Biochemist: The target is the dinitrogenase iron-molybdenum cofactor biosynthesis protein from Aminobacterium, with this sequence: MKIAIAKNGDTVSEHFGHVEEFLVVHVENQKEVERKIYATPKGEHVPGAMPQWIATLGADVVITGGIGGRASAMLRAQGIDVLCVKPMSIELTIEAFLNQNLEVLSDQCSHDHSSL

The starting minibinder is: SNEEDEELEKIVEEIAEELKEVITNPDKYDKVEKLIVKAARKFGAKKVYKALILALAADESLSDEDFDKAVEIIEDIIEKVQ

The predicted pose of the binder on its target:
């Protein structure tokens, strides 16, 4: 299983569509076996570029502090689960996910534009 | 690049344009329904659903409100085909 985490320094980003980096964690048997930081594509970002790029990484799950309804729909259409979490330490987020103790705040996934 | 993938992309672009008209003119719903049903039977409902969502999400001319309406229309129609 691969988890893509929207990265803002050491903290989970609140802005899925505007992050510059994702941390991809490969999980087997509830343990981290590998991780890699990916820089998001540079250049003009058309709507949907970020979800499409995430799919090319083979992610099964996206973890973010916030995401627009359009981006969320694109991820889910590709079979990628979207977990919205309180923006906190990435390391604590990974630990909570691996321990099946991550609090998911799914109503915050829709606060971006679709609520604006 | 497959010829089948290129055919699907062209049909999805046509359906996406028709969907934008349904939002402002509900009388166009039957035309869009027929196009989606035909494409779903030819290429598979899941493949057409994914392609339509990706095409509409990438459309900068579409507001998020109109995008949500288009997704509801697609989902309603796709459920009927399955």
């Amino acid at each position: 299983m691969k988890i893509a985490i929207a990265k803002n320094g050491d903290t989970v980003s609140e802005h899925f569509g505007h992050v510059e980096e994702f941390l991809v964690v490969h999980v087997e048997n509830q343990k981290e076996v590998e991780r890699k930081i990916y820089a998001t594509p540079k250049g003009e970002h058309v709507p949907g570029a970020m979800p499409q790029w995430i799919a090319t990484l083979g992610a099964d799950v996206v973890i973010t502090g916030g995401i627009g309804g359009r981006a969320s729909a694109m991820l889910r259409a590709q079979g990628i689960d979207v977990l919205c979490v309180k923006p906190m330490s990435i390391e604590l987020t990974i630990e909570a996910f691996l321990n099946q103790n991550l609090e998911v705040l799914s109503d915050q996934c829709s606060h971006d534009h679709s609520s604006l | 690049s497959n010829e089948e993938d290129e055919e699907l992309e062209k049909i999805v672009e046509e359906i996406a344009e028709e969907l934008k008209e349904v939002i402002t003119n509900p009388d166009k719903y039957d035309k869009v329904e027929k196009l989606i049903v035909k494409a779903a039977r030819k290429f598979g409902a899941k493949k057409v659903y994914k392609a339509l969502i990706l095409a509409l999400a990438a459309d900068e001319s579409l507001s998020d409100e109109d995008f949500d309406k288009a997704v509801e229309i697609i989902e309603d129609i796709i459920e009927k085909v399955q």

Structural biologist: All the structures and binding effects we discuss are computed, and none is measured.

Biochemist: What does E60→D do in the binder?

Structural biologist: It leaves predicted binding about the same, so the starting design remains our reference, the best so far. E60 sits in a loop and rests against the target's P47, which the shorter aspartate only grazes. That contact seems to contribute little.

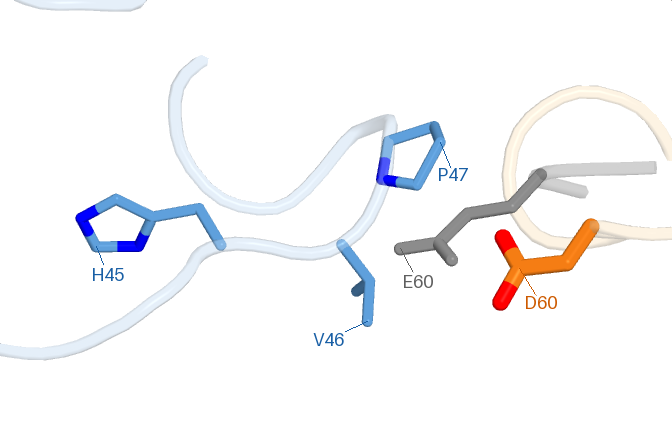
E60→D near target H45, V46 and P47, with the old side chain in gray, the new one in orange and target residues in blue. The close-ups each come from a single predicted structure, whose polar contacts are dashed; the text follows the consensus of the predictions, so the two can differ.

Biochemist: And A58→S?

Structural biologist: By the score it ties with the reference and isn't kept. In helix 3, serine makes fuller contact with the target's P47 than alanine does, but to no apparent benefit.

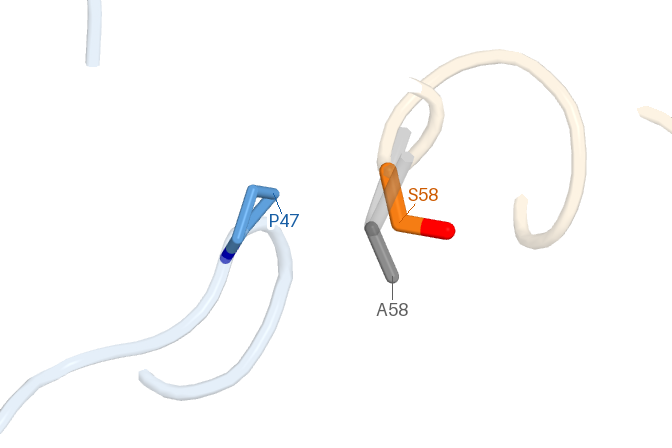
A58→S beside target P47.

Biochemist: What happens with F67→A?

Structural biologist: That swap is predicted to weaken binding. In the reference, this helix 4 phenylalanine lies against the target's R70 and A73. With alanine, the binder can't be placed reliably on the target, so I can only infer that the ring provides nonpolar surface that a methyl group can't replace.

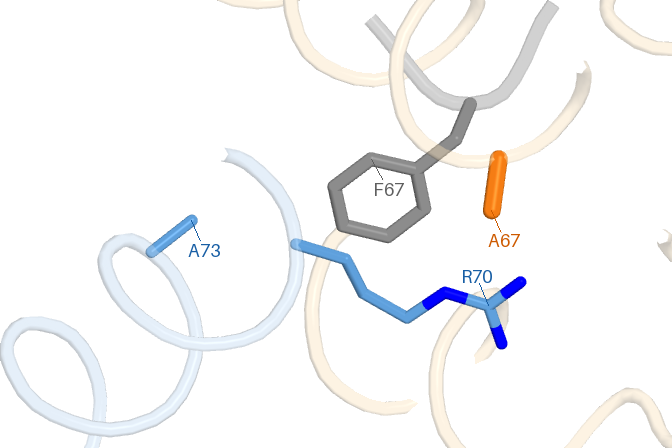
F67→A with target R70 and A73.

Biochemist: How about N2→L together with K50→I?

Structural biologist: Predicted binding hardly moves, and neither is kept. Position 2, in helix 1, has no lasting contact with the target as either residue. In helix 3, K50 leans on the target's Q78, while isoleucine just brushes A77 and Q78. The pairing leaves their separate effects unknown.

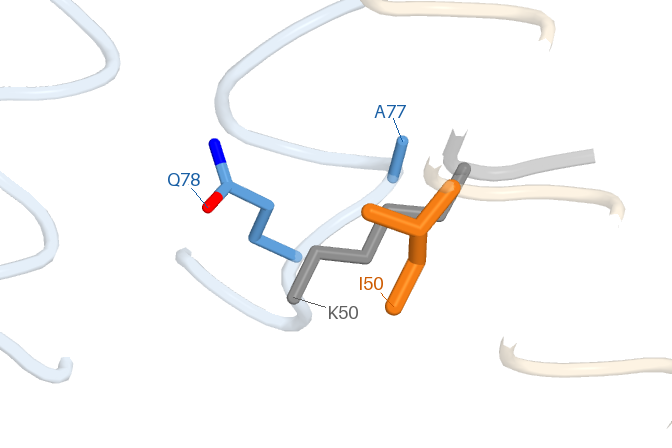
K50→I near target A77 and Q78.

Biochemist: What comes of L54→Q?

Structural biologist: The design is level with the reference by the score, so leucine stays. L54, in helix 3, touches the target's M74 and Q78, and glutamine retains only M74. A polar side chain of similar size is apparently tolerated.

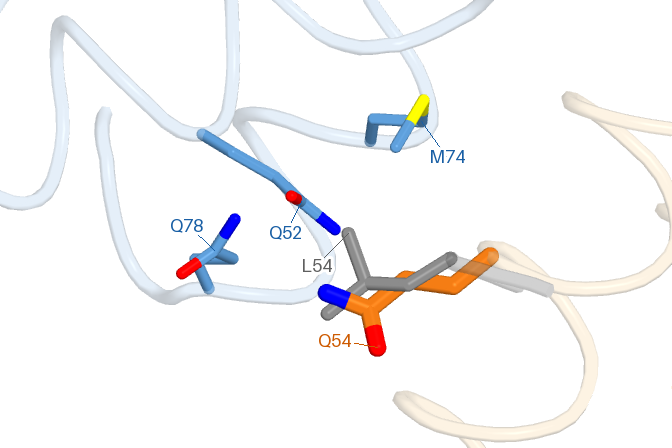
L54→Q with target Q52, M74 and Q78.

Biochemist: And L62→A?

Structural biologist: It is predicted to diminish binding. L62 is a loop residue that hydrogen-bonds through its backbone to the target's R70, and the alanine design yields no trustworthy complex. Alanine has the same backbone, so that bond alone doesn't explain the loss. Perhaps leucine helps hold the loop in shape.

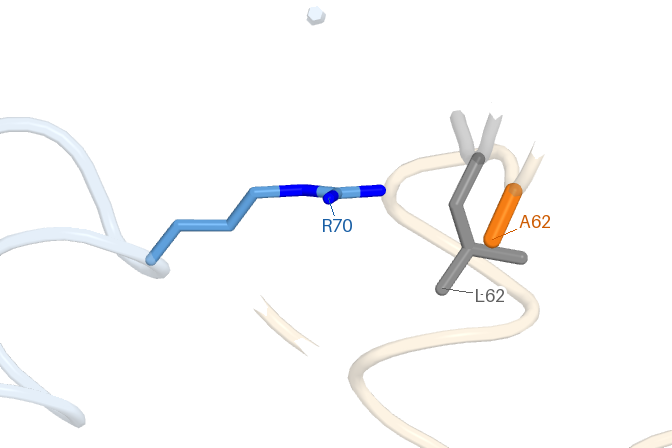
L62→A near target R70.

Biochemist: What about K50→F with I53→F?

Structural biologist: The pair is inferior by the score. In the reference, K50 meets the target's Q78, and I53, one helical turn along, meets A73 and A77. The new binding arrangement is uncertain. Two rings may crowd the facing target helix, though I can't blame either individually.

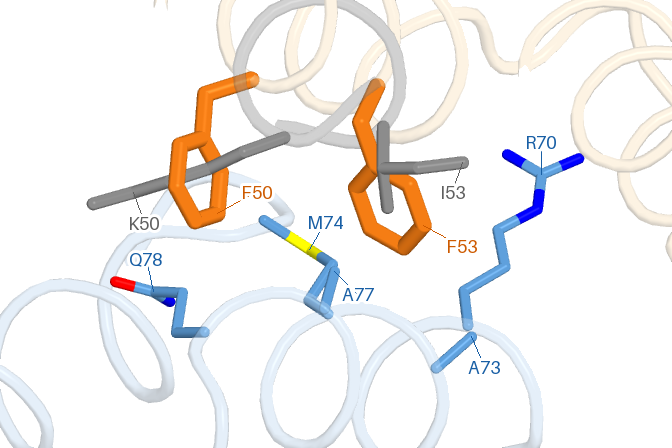
K50→F and I53→F with target R70, A73, M74, A77 and Q78.

Biochemist: How does A57→W fare?

Structural biologist: Binding is predicted to weaken. A57, in helix 3, sits against the target's M74 and makes a backbone hydrogen bond to R70. Tryptophan gives no dependable placement, plausibly because so close an approach leaves no room for its rings.

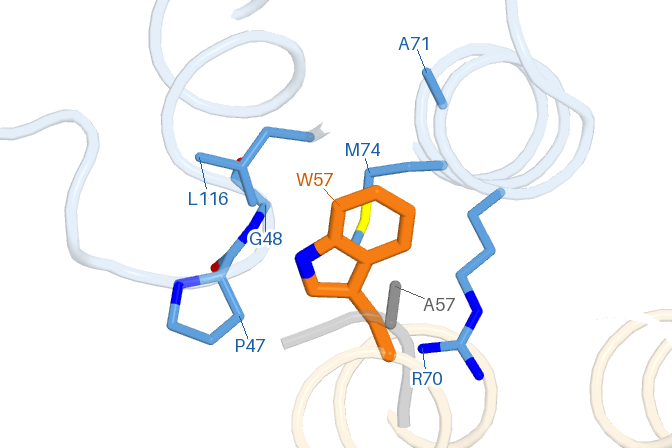
A57→W among target P47, G48, R70, A71, M74 and L116.

Biochemist: What does L54→M do?

Structural biologist: It is predicted to boost binding, and this design becomes the reference. Methionine keeps leucine's contacts with the target's M74 and Q78 and also reaches Q52. A longer, flexible nonpolar chain probably fills this space more fully.

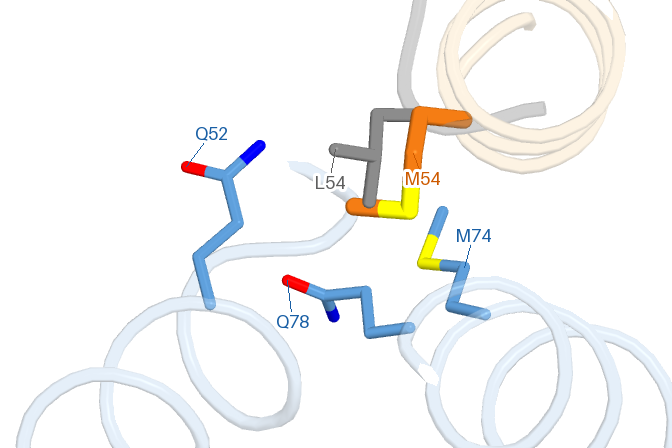
L54→M with target Q52, M74 and Q78.

Biochemist: And E75→Y on that design?

Structural biologist: By the score it is inferior, so glutamate stays. E75, in helix 4, has no persistent target contact. Tyrosine meets H113 and L116 at the target's C-terminal end and hydrogen-bonds to S115. The binder's D68 and V71 also engage the target's H111, while the binder's Y49 trades A77 for L116. Contacts with that tail may compete with those on the target helix, though this is only an inference.

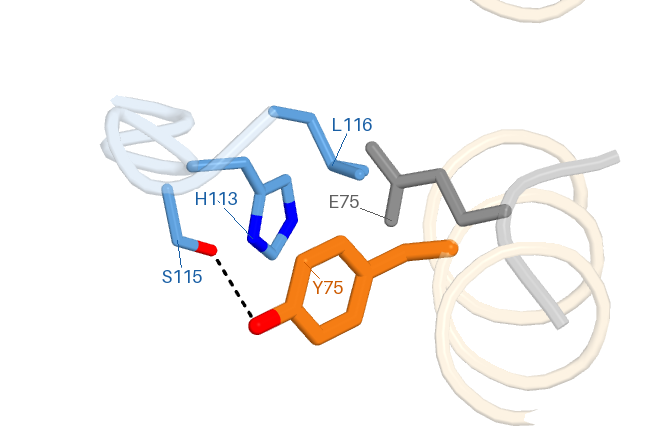
E75→Y with target H113, S115 and L116.

Biochemist: What is the effect of D64→N?

Structural biologist: Predicted binding is essentially unchanged, and the swap isn't adopted. D64, in helix 4, forms a salt bridge with the target's R70 and touches and hydrogen-bonds to H113. Asparagine has just a hydrogen bond to R70, and the binder's M54 loses the target's Q78. A neutral partner for the arginine seems sufficient here.

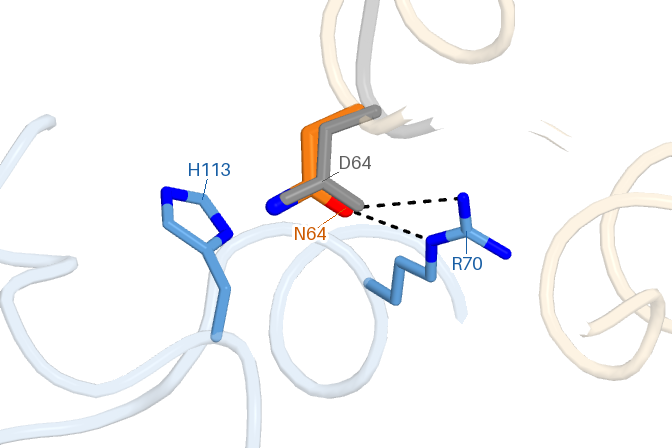
D64→N with target R70 and H113.

Biochemist: How about K50→D with A57→V?

Structural biologist: Together they are predicted to diminish binding sharply. The reference has K50 against the target's Q78 and A57 against R70 and M74, but the new complex is too uncertain to interpret. Branched valine might crowd the alanine site, or aspartate might suit position 50 poorly. This design can't separate the two.

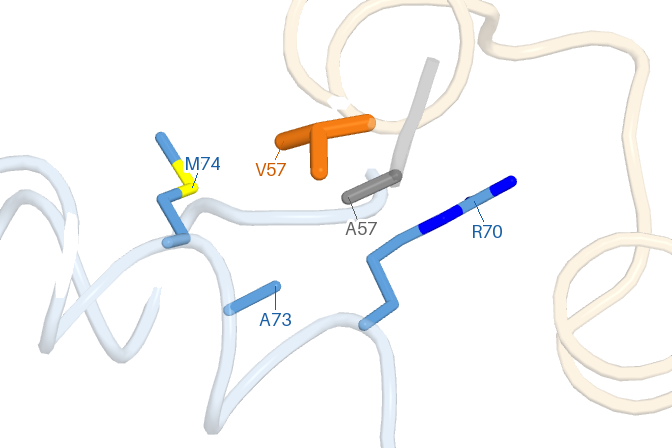
A57→V with target R70, A73 and M74.

Biochemist: What happens with M54→F?

Structural biologist: This design is far superior by the score and takes over as the reference. Phenylalanine meets the same target residues as methionine: Q52, M74 and Q78. The binder's I53 now reaches M74 too, while its A58 and E60 leave the target's P47. I infer that a broad, rigid ring fits this patch better than leucine, glutamine or methionine.

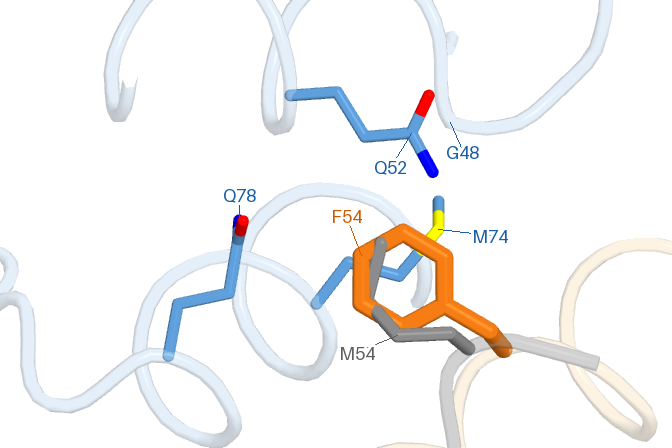
M54→F with target G48, Q52, M74 and Q78.

Biochemist: And A57→G?

Structural biologist: It is predicted to weaken binding greatly, so alanine stays. Glycine preserves the backbone hydrogen bond to the target's R70 but loses the packing against R70 and M74, although the binder's E60 returns to the target's P47. Glycine also tends to destabilize helices. Given the tryptophan result, this site seems to suit a methyl group in particular.

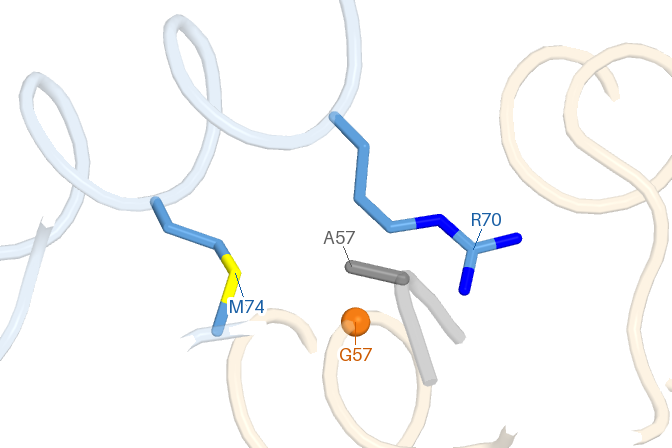
A57→G with target R70 and M74.

Biochemist: What about K50→I by itself?

Structural biologist: It is predicted to strengthen binding and gives us a new reference. Lysine and isoleucine both contact the target's A77 and Q78, but isoleucine offers nonpolar surface without a charge, which may suit them better. The binder's F54 exchanges the target's Q52 for G48, and its A58 regains P47. The same swap made no difference earlier, alongside N2→L and with leucine at 54, so its benefit may depend on the rest of the sequence.

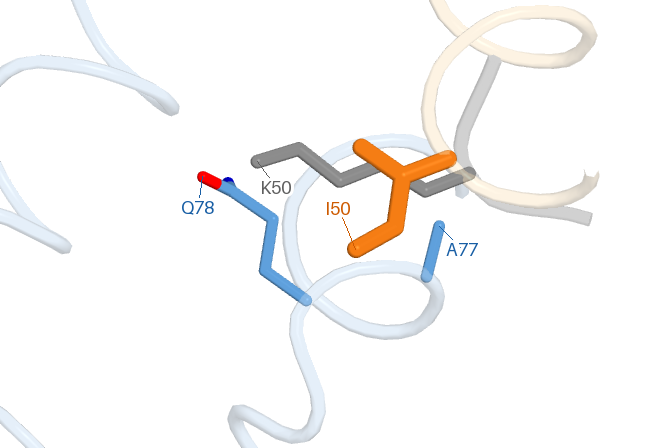
K50→I with target A77 and Q78.

Biochemist: And Y49→L with I53→V?

Structural biologist: The pair is superior by the score, and both carry forward. In helix 3, leucine keeps tyrosine's contact with the target's A77, and valine keeps isoleucine's with A73, M74 and A77. The binder's A57 gains packing against the target's R70. Smaller side chains may let the helices settle closer, but neither swap can be credited alone.

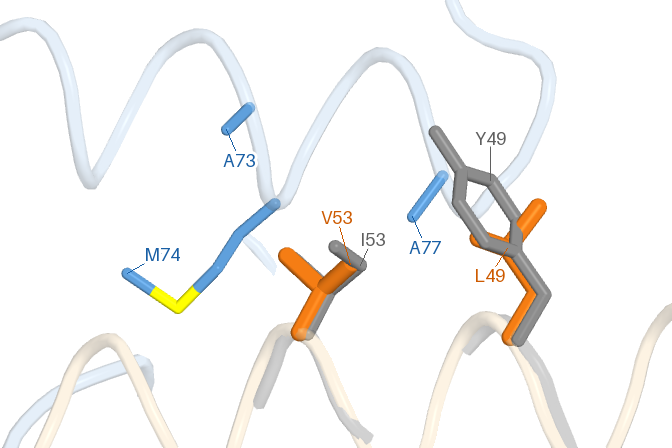
Y49→L and I53→V with target A73, M74 and A77.

Biochemist: Which design is best overall?

Structural biologist: That one, which carries Y49→L, K50→I, I53→V and L54→F relative to the start. It is predicted to bind far more strongly, and its interface is modelled with confidence. Its sequence is: SNEEDEELEKIVEEIAEELKEVITNPDKYDKVEKLIVKAARKFGAKKVLIALVFALAADESLSDEDFDKAVEIIEDIIEKVQ

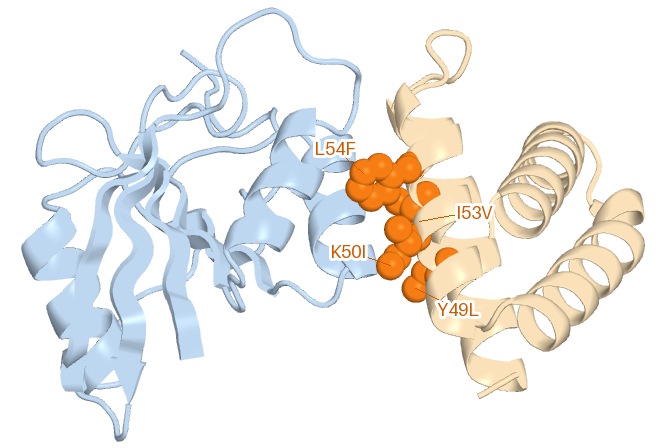
The whole final complex, with the target in pale blue, the binder in pale orange and side chains that differ from the start as orange spheres.

Biochemist: So what does this target want from a binder?

Structural biologist: The predictions favor a closely fitted nonpolar face on binder helix 3, set against the target's A73, M74, A77 and Q78. That means phenylalanine at 54, alanine at 57 and, in that setting, isoleucine at 50, with the compact pair L49 and V53 beside them. The binder's K46 also touches Q78, but its role is untested.

The other anchor is the target's R70, held by backbone hydrogen bonds from binder residues 57, 59, 62 and 63, a salt bridge from D64 and the ring of F67. Asparagine serves about as well at 64, whereas L62 and F67 are best retained.

The predictions disfavor glycine or tryptophan at 57, alanine at 62 or 67, paired phenylalanines at 50 and 53, and D50 combined with V57. Adjusting contacts with the target's P47 brings no computed gain, and reaching for its tail with tyrosine at 75 comes at a predicted cost.